# Sequential substitutions in a nanobody against an ArsR-family transcriptional regulator

The most distinctive feature of this site is an arginine held between two phenylalanines on an exposed loop, offering charge and aromatic surface side by side. The loop belongs to a DNA-binding transcriptional regulator of the ArsR family from Asanoa, of which the chain below may be one domain. Around it lie helices with small, polar and greasy side chains, and a strand carrying a second arginine. The binder is a nanobody of 115 residues. All structures and outcomes here are computed, not measured, and whether any of these designs binds is unknown. Both chains are numbered sequentially.

Target sequence: MTTMPQPSREQLDISRVLEALSNPIRQRVVAQLAATTDFRFTCGELLPDLPKSTATHHWRMLRDSGVVGVQRNGREFRAALRRDDLDARFPGLLDAVLTAVVPAHTELS

Starting nanobody, the first parent sequence: EVQLVESGGGLVQAGESLRLSCAASGSTSNIMAMGWYRQPPGKQREGVAAILVYGGTSYAESVKGRFAISKANAKNTVYLQMNSLRPEDTAVYYCKVGKVYREYWGQGTQVTVSS

Predicted structure:
Amino acid sequence: MTTMPQPSREQLDISRVLEALSNPIRQRVVAQLAATTDFRFTCGELLPDLPKSTATHHWRMLRDSGVVGVQRNGREFRAALRRDDLDARFPGLLDAVLTAVVPAHTELS
Amino acid sequence: EVQLVESGGGLVQAGESLRLSCAASGSTSNIMAMGWYRQPPGKQREGVAAILVYGGTSYAESVKGRFAISKANAKNTVYLQMNSLRPEDTAVYYCKVGKVYREYWGQGTQVTVSS
Repeated sequence: MTTMPQPSREQLDISRVLEALSNPIRQRVVAQLAATTDFRFTCGELLPDLPKSTATHHWRMLRDSGVVGVQRNGREFRAALRRDDLDARFPGLLDAVLTAVVPAHTELS
Repeated sequence: EVQLVESGGGLVQAGESLRLSCAASGSTSNIMAMGWYRQPPGKQREGVAAILVYGGTSYAESVKGRFAISKANAKNTVYLQMNSLRPEDTAVYYCKVGKVYREYWGQGTQVTVSS
């Protein structure tokens, strides 16, 4: 299992993080990851309905900003939210974003 | 405030199947994930399976291919189909529901698998 390249905690940059969090697709990924920290989901499981090139773009944005860490295990890529690093560098930022996020198409009725 | 009611546990022989259900009620909007955990005798609670609000699933390696998680959106219910049960699967099984800031746990249901 190999961690994909990512910035260290000290290298996290507010402009890069805000850019990564500015998009509804990436917000959806982050909200799902925030709600279940004990499981690692594949990149495909987190974003199942997108063309490969579009999904690759969103994962690059999340990984390069340091919002998400990705680990490779064979052919699978699994994501986790870097909450501790984000909270240490930017206290309150992730929580404010997540408070504003509302699932667009899902209601468990 | 979410309330969870688990059912479907029991005593079975190795190789048999069980289906666990967990019905969520109360403030169920903004649920982002649902899942199953288990605590074997004398061990830490461990994750078994989870399903995301948008449909993705994840499983512990020890249960892949034998267990299947699913949900019924209209009923706010998550299911765990457990096939080919082994004595090692003996545990108290807990339902968990995750919102962004909160998690809610069921009371647990005992699953005992005898040789």

In the starting model, binder Tyr37, Ala50 and Ser58 surround target Phe39. CDR1 residues Met32 and Ala33 face the target helix around Ala31 and Ala35, and CDR3 residues Val100 and Tyr101 reach target Leu98. Each mutant below is compared with the parent sequence current at that point.

## 1. Gly56Ile

Once Gly56Ile is introduced in CDR2, the interaction between this binder and the target is predicted to weaken. Gly56 has only marginal contact with target Phe41 and Glu45, whereas Ile56 lies against both and Leu46. Elsewhere, Met32 loses Gln32 and Leu52 loses Leu46. The added bulk probably crowds its neighbours. The parent sequence is unchanged.

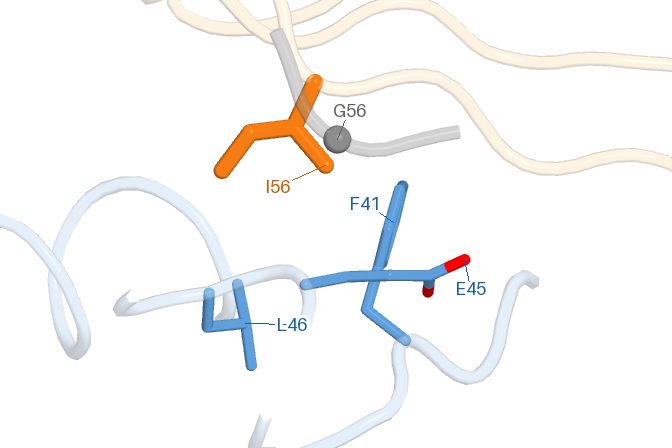
Gly56Ile beside target Phe41, Glu45 and Leu46, with the old side chain in gray, the new one in orange and target residues in blue. Only one of the repeated predictions is pictured each time, with dashes for its possible hydrogen bonds; the discussion ignores those that don't recur across predictions.

## 2. Ser58Asp

Upon Ser58Asp, also in CDR2, the complex with the target is predicted to form more readily. Ser58 touches target Phe39 and Phe41, and its side chain hydrogen-bonds to the backbone of Arg40. Asp58 keeps all of this and adds a salt bridge with Arg78, while binder Lys96 loses its salt bridge with target Asp38. The new charge pairing is the likely source of the gain. Asp58 enters the parent sequence.

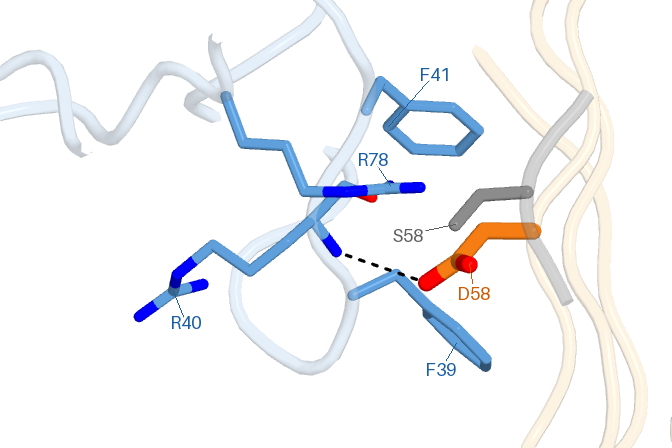
Ser58Asp beside target Phe39, Arg40, Phe41 and Arg78.

## 3. Val53Trp

Consider Val53Trp, in CDR2. It is predicted to hurt binding to the target. Val53 has no steady target contact in the parent, and Trp53 gains only one, against His105. A large aromatic side chain with so little target surface to cover probably brings more cost than benefit. Val53 stays.

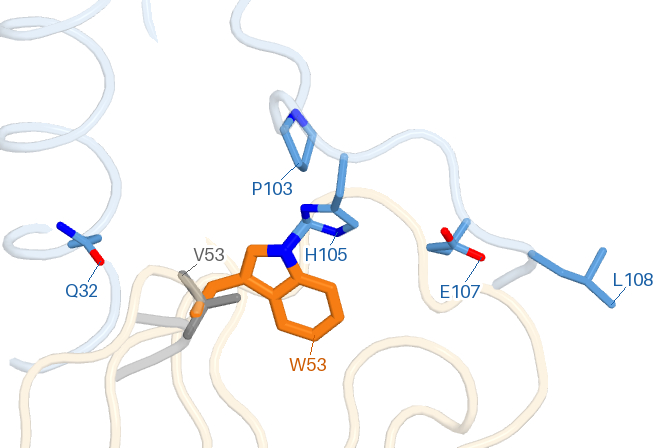
Val53Trp near target Gln32, Pro103, His105, Glu107 and Leu108.

## 4. Met32Leu and Tyr54Thr

The predicted affinity of the Met32Leu, Tyr54Thr variant for the target increases. In CDR1, Leu32 keeps the contacts of Met32 with target Ala31, Gln32 and Ala35. In CDR2, Tyr54 lies against Arg28 and Gln32, while Thr54 hydrogen-bonds through its side chain to the backbone of Glu45 and touches Pro48. Leu52 loses Gln32. A compact polar residue may suit position 54 better than a large ring, but the two substitutions are not separated here. Both join the parent sequence.

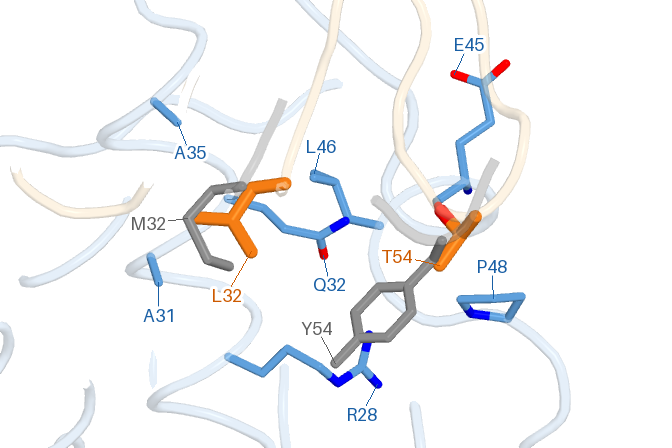
Met32Leu and Tyr54Thr near target Arg28, Ala31, Gln32, Ala35, Glu45, Leu46 and Pro48.

## 5. Asp58Lys and Tyr101Leu

Asp58Lys with Tyr101Leu appears, by prediction, to impair binding to the target severely. Lys58 gives up the hydrogen bond to the Arg40 backbone and pairs with Glu45, but its positive charge now sits near that of Arg78. In CDR3, Leu101 exchanges Val102 for Asp95, Leu98 and Thr99, a seemingly fuller contact. Charge repulsion at Arg78 is a plausible cause, though the pair is tested only together. Neither substitution is kept.

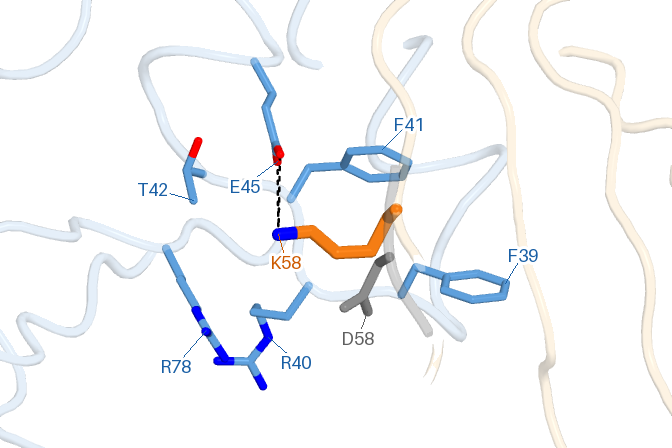
Asp58Lys near target Phe39, Arg40, Phe41, Thr42, Glu45 and Arg78.

## 6. Gly56Ile and Val100Ile

Once Gly56Ile and Val100Ile are introduced together, the interaction between this binder and the target is predicted to weaken greatly. In the parent, Gly56 sits at the edge of Phe41 and Glu45, and CDR3 residue Val100 fits against Ala31, Leu98 and Val102. The variant yields no reliable placement on the target, so its contacts cannot be read. Excess bulk is a reasonable suspicion, since Gly56Ile alone is already unfavorable in the starting sequence; the share due to Ile100 is unknown. The parent sequence stands.

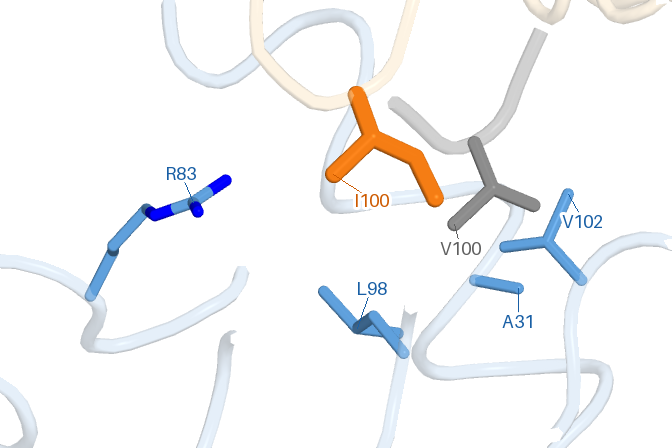
Val100Ile near target Ala31, Arg83, Leu98 and Val102.

## 7. Leu52Phe and Thr57Asn

Upon Leu52Phe and Thr57Asn, both in CDR2, the complex with the target is predicted to form far less readily. Leu52 lies against Phe41, Glu45 and Leu46, and Thr57 only grazes Phe41 and Glu45. Here too the modelled complex is too uncertain to give contacts. Phe52 may be too large for the space Leu52 fills, but the pair leaves this unresolved. Leu52 and Thr57 remain.

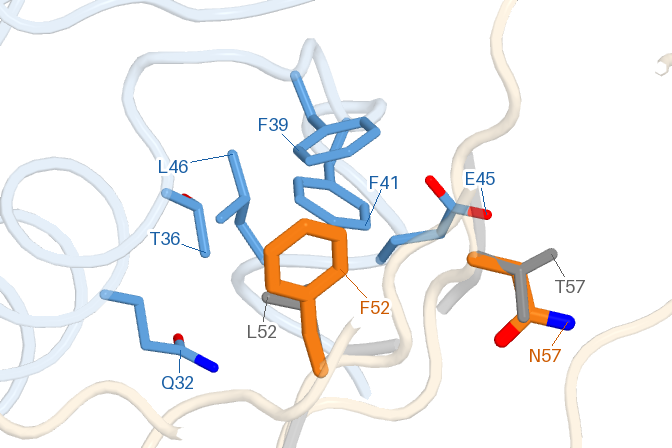
Leu52Phe and Thr57Asn, with the variant laid onto the earlier design's pose, near target Gln32, Thr36, Phe39, Phe41, Glu45 and Leu46.

## 8. Thr54Phe and Asp58Ser

Consider Thr54Phe together with Asp58Ser. The pair is predicted to hurt binding to the target badly. Phe54 returns to Arg28 and Gln32, losing the Glu45 backbone hydrogen bond and Pro48. Ser58 keeps its hydrogen bond to the Arg40 backbone but brings no negative charge to Arg78, and Lys96 regains its salt bridge with Asp38. Loss of that charge probably contributes, alongside an unknown effect of Phe54. The parent sequence is retained.

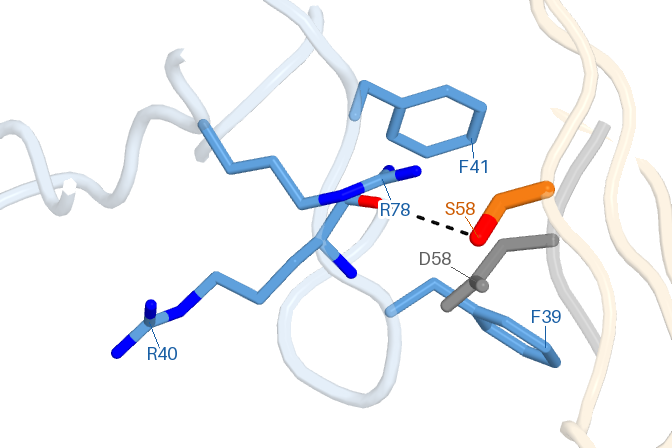
Asp58Ser near target Phe39, Arg40, Phe41 and Arg78.

## 9. Thr54Ser and Lys96Gly

The predicted affinity of the Thr54Ser, Lys96Gly variant for the target decreases. Ser54 keeps the hydrogen bond to the Glu45 backbone but leaves Pro48. In CDR3, Lys96 has only a marginal contact with Ala35, and Gly96 has none. Tyr37 also loses its hydrogen bond to Asp38. Removing a positive side chain near acidic Asp38 may matter, but the pair does not show which substitution is responsible. Thr54 and Lys96 stay.

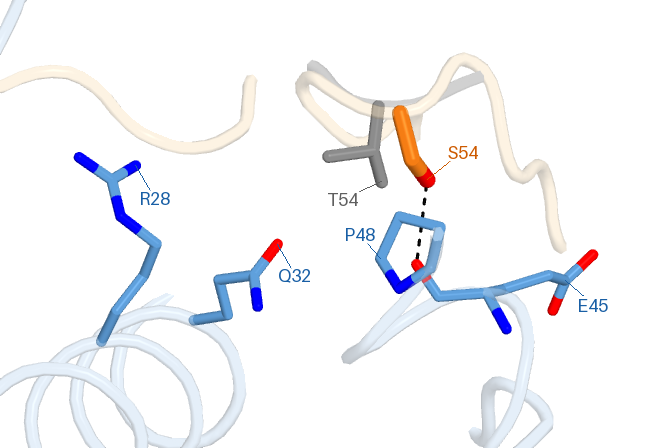
Thr54Ser near target Arg28, Gln32, Glu45 and Pro48.

## 10. Ala33Val

Ala33Val, in CDR1, appears by prediction to impair binding to the target. Ala33 just reaches Thr36, while Val33 makes firmer contact with both Ala35 and Thr36. More contact does not help here, perhaps because the larger side chain strains a close fit. Ala33 is kept.

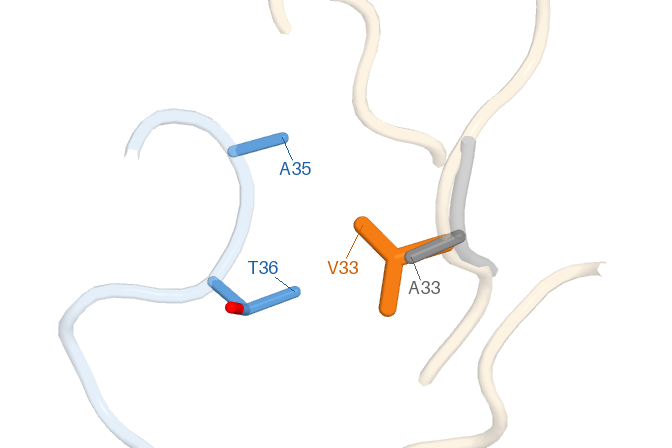
Ala33Val near target Ala35 and Thr36.

## 11. Gly56Leu and Asp58Ala

Once Gly56Leu and Asp58Ala are introduced, the interaction between this binder and the target is predicted to weaken greatly. Leu56 gains Phe41, Glu45 and Leu46, but Ala58 keeps only the two phenylalanines, without the hydrogen bond to the Arg40 backbone. The whole binder shifts, and Thr54 loses its hydrogen bond to the Glu45 backbone. Alanine offers neither charge nor polarity to the arginines, a likely part of the loss, though Leu56 may share it. The parent sequence is unchanged.

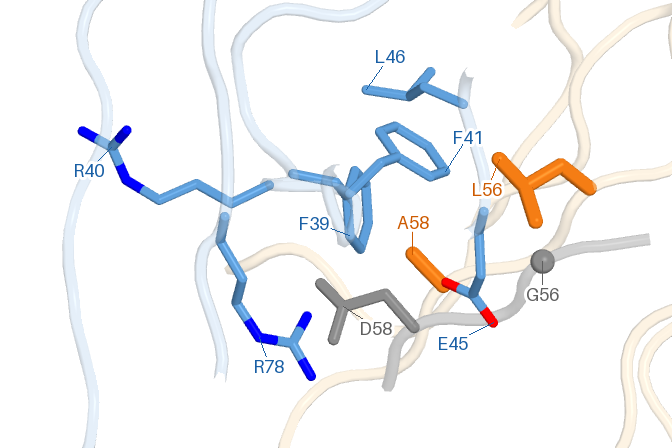
Gly56Leu and Asp58Ala near target Phe39, Arg40, Phe41, Glu45, Leu46 and Arg78.

## 12. Thr54Ser

Upon Thr54Ser, the complex with the target is predicted to form about as readily. Ser54 retains the hydrogen bond to the Glu45 backbone and gives up Pro48, while Tyr101 gains Leu98. The shared hydroxyl probably explains the tolerance. With Ser54 nearly neutral alone, suspicion for the loss in mutant 9 falls on Lys96Gly. Thr54 remains in the parent sequence.

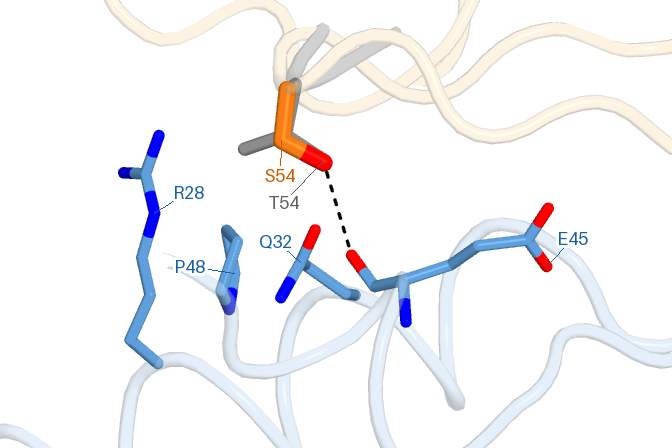
Thr54Ser alone, near target Arg28, Gln32, Glu45 and Pro48.

## 13. Val53Asn and Tyr101Phe

Consider Val53Asn with Tyr101Phe. The pair is predicted to help binding to the target. Val53 only brushes Gln32, whereas Asn53 hydrogen-bonds to it. In CDR3, Tyr101 touches Val102, while Phe101 lies against Asp95, Leu98 and Thr99 on the neighbouring helix. Thr54 lets go of Glu45 and Pro48. Better-matched polarity at 53 and an aromatic contact at 101 are both plausible reasons, and their shares are unknown. Both substitutions enter the parent sequence.

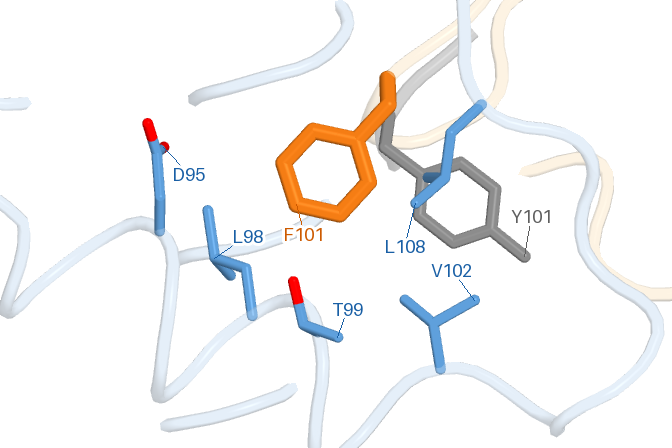
Tyr101Phe near target Asp95, Leu98, Thr99, Val102 and Leu108.

## 14. Tyr104Lys

The predicted affinity of the Tyr104Lys variant for the target decreases. Neither Tyr104 nor Lys104, in CDR3, has a steady target contact. Thr54 returns to Glu45 and Pro48, while Leu52 loses Gln32. These small rearrangements do not clearly explain the loss. Tyr104 stays.

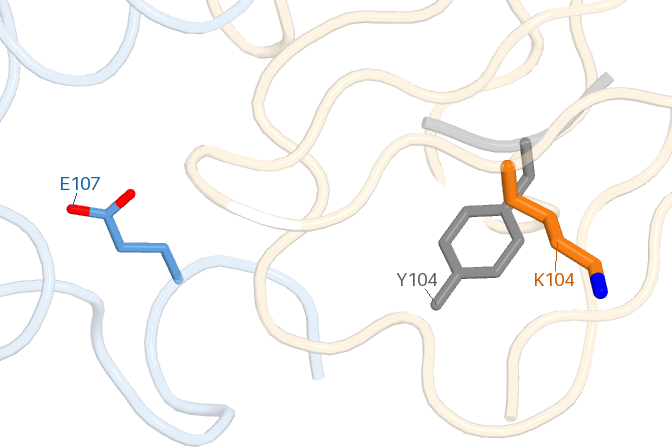
Tyr104Lys near target Glu107.

## 15. Leu32Met

Leu32Met appears to have almost no effect on predicted binding to the target. Leu32 touches Ala31 and Ala35, and Met32 touches these and Gln32. Both side chains are hydrophobic and similar in size, which probably makes them interchangeable. Leu32 is retained.

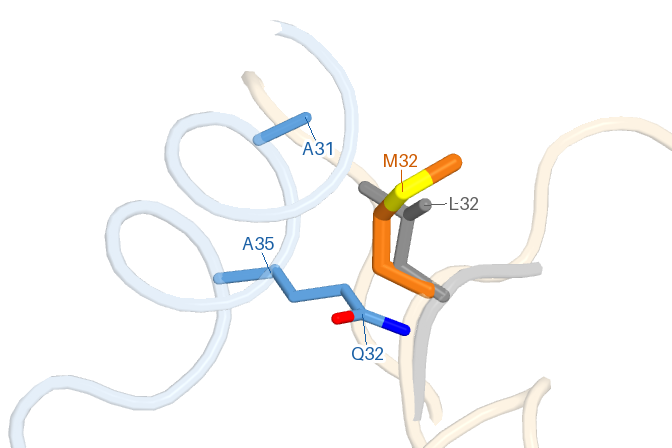
Leu32Met near target Ala31, Gln32 and Ala35.

## 16. Asn30Asp and Thr57Leu

Once Asn30Asp and Thr57Leu are introduced, the interaction between this binder and the target is predicted to persist nearly unaltered. In CDR1, Asn30 touches Pro103, while Asp30 sits near the like-charged Glu107. At position 57 the hydrogen bond to Glu45 comes from the binder's backbone, and Leu57 preserves it, which may be why the side chain can change. The parent sequence is unchanged.

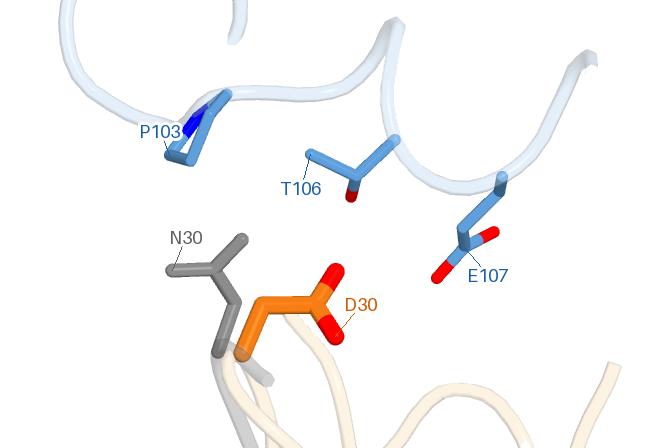
Asn30Asp near target Pro103, Thr106 and Glu107.

## 17. Asn30Leu and Asn53Gly

Upon Asn30Leu and Asn53Gly, the complex with the target is predicted to form far less readily. Leu30 makes only slight contact with Val102, Pro103, Thr106 and Glu107. Gly53 has no side chain to hydrogen-bond with Gln32, and the backbone hydrogen bond from Thr57 to Glu45 also disappears. The lost polar contact at 53 probably contributes, but Leu30 cannot be excluded. Both asparagines stay.

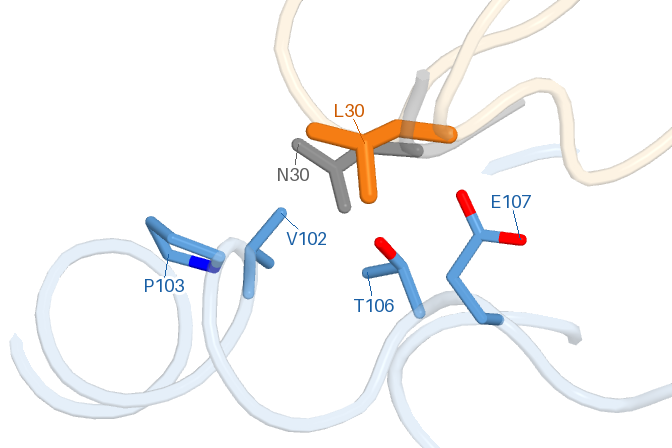
Asn30Leu near target Val102, Pro103, Thr106 and Glu107.

## 18. Phe101Tyr and Tyr104Trp

Consider Phe101Tyr with Tyr104Trp. The pair is predicted to hurt binding to the target. Tyr101 keeps Asp95, Leu98 and Thr99 and even adds hydrogen bonds to Asp95, while Trp104, like Tyr104, has no steady target contact. Thr57 loses its backbone hydrogen bond to Glu45. The contacts do not account for the result, and neither substitution can be blamed alone. Phe101 and Tyr104 remain.

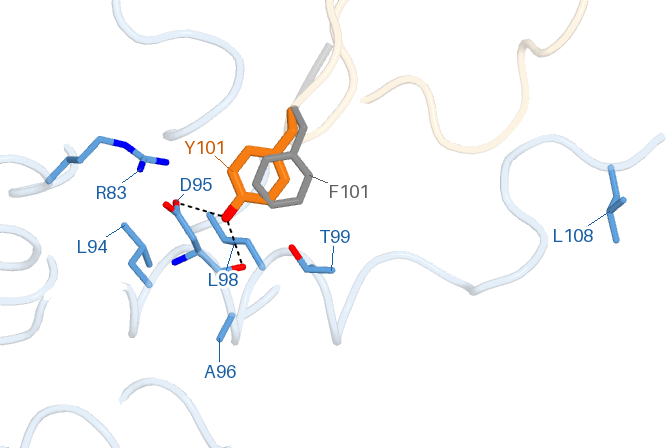
Phe101Tyr near target Arg83, Leu94, Asp95, Ala96, Leu98, Thr99 and Leu108.

## 19. Thr54Ser and Asp58Ser

The predicted affinity of the Thr54Ser, Asp58Ser variant for the target decreases. Ser54 keeps a hydrogen bond to Gln32 and adds one from its backbone, but loses Arg28. Ser58 keeps Phe39, Phe41 and the Arg40 backbone, yet gives up the salt bridge with Arg78. That lost charge pairing is the likelier cause, because Thr54Ser alone is nearly neutral in an earlier parent. The parent sequence stands.

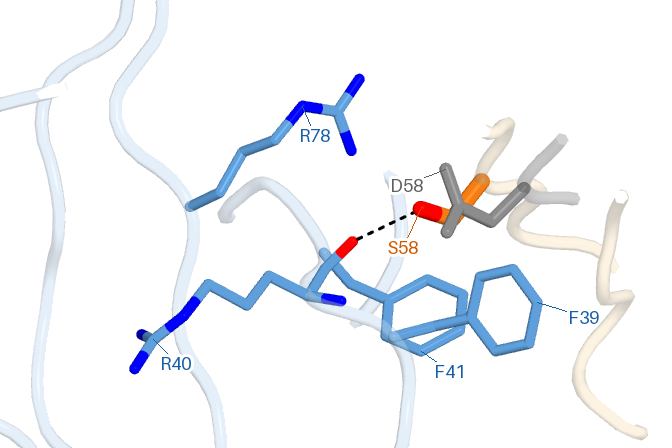
Asp58Ser near target Phe39, Arg40, Phe41 and Arg78.

## Final sequence

The best design overall is the parent established by mutant 13. It carries Met32Leu, Val53Asn, Tyr54Thr, Ser58Asp and Tyr101Phe, and is predicted to bind far better than the starting nanobody.

Final nanobody: EVQLVESGGGLVQAGESLRLSCAASGSTSNILAMGWYRQPPGKQREGVAAILNTGGTDYAESVKGRFAISKANAKNTVYLQMNSLRPEDTAVYYCKVGKVFREYWGQGTQVTVSS

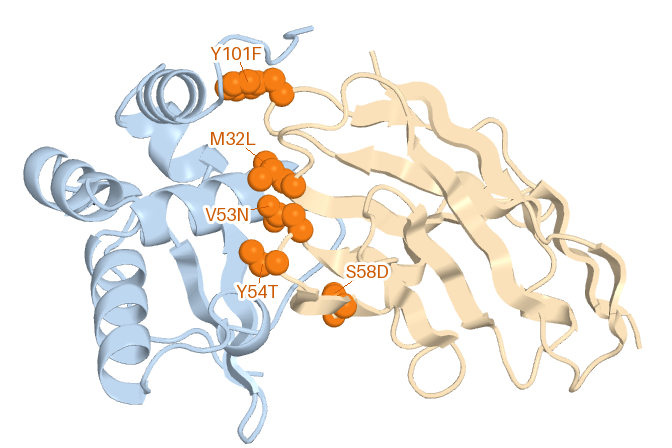
The whole final complex, with the target in pale blue, the binder in pale orange and the side chains that differ from the start as orange spheres.

## What this target wants from a binder

The predictions favor a negative charge at binder position 58, where aspartate can hydrogen-bond to the Arg40 backbone and pair with Arg78. Ser58Asp helps alone, and every variant replacing Asp58 with lysine, serine or alanine fares worse, though always alongside another substitution.

Against the helix around target Ala31 and Ala35, position 32 accepts leucine or methionine, while position 33 is best left as alanine. Position 54 favors a small hydroxyl residue, threonine or serine. At position 53, asparagine can hydrogen-bond to Gln32; tryptophan is unfavorable there, and glycine is suspect. Phenylalanine at 101 suits the surface of Asp95, Leu98 and Thr99, although its benefit is not separated from that of Asn53.

Bulk is the main thing to avoid. Gly56 does not welcome isoleucine, and leucine there appears only in a failing pair. Larger residues at 52 and 100 are also doubtful, again from pairs alone. Lys96 and Tyr104 merit keeping despite their scant target contact. Positions 30 and 57 look more permissive, since Asp30 and Leu57 together change little. The broader lesson is that added contacts do not guarantee a better prediction: matched charge, polarity and size matter more.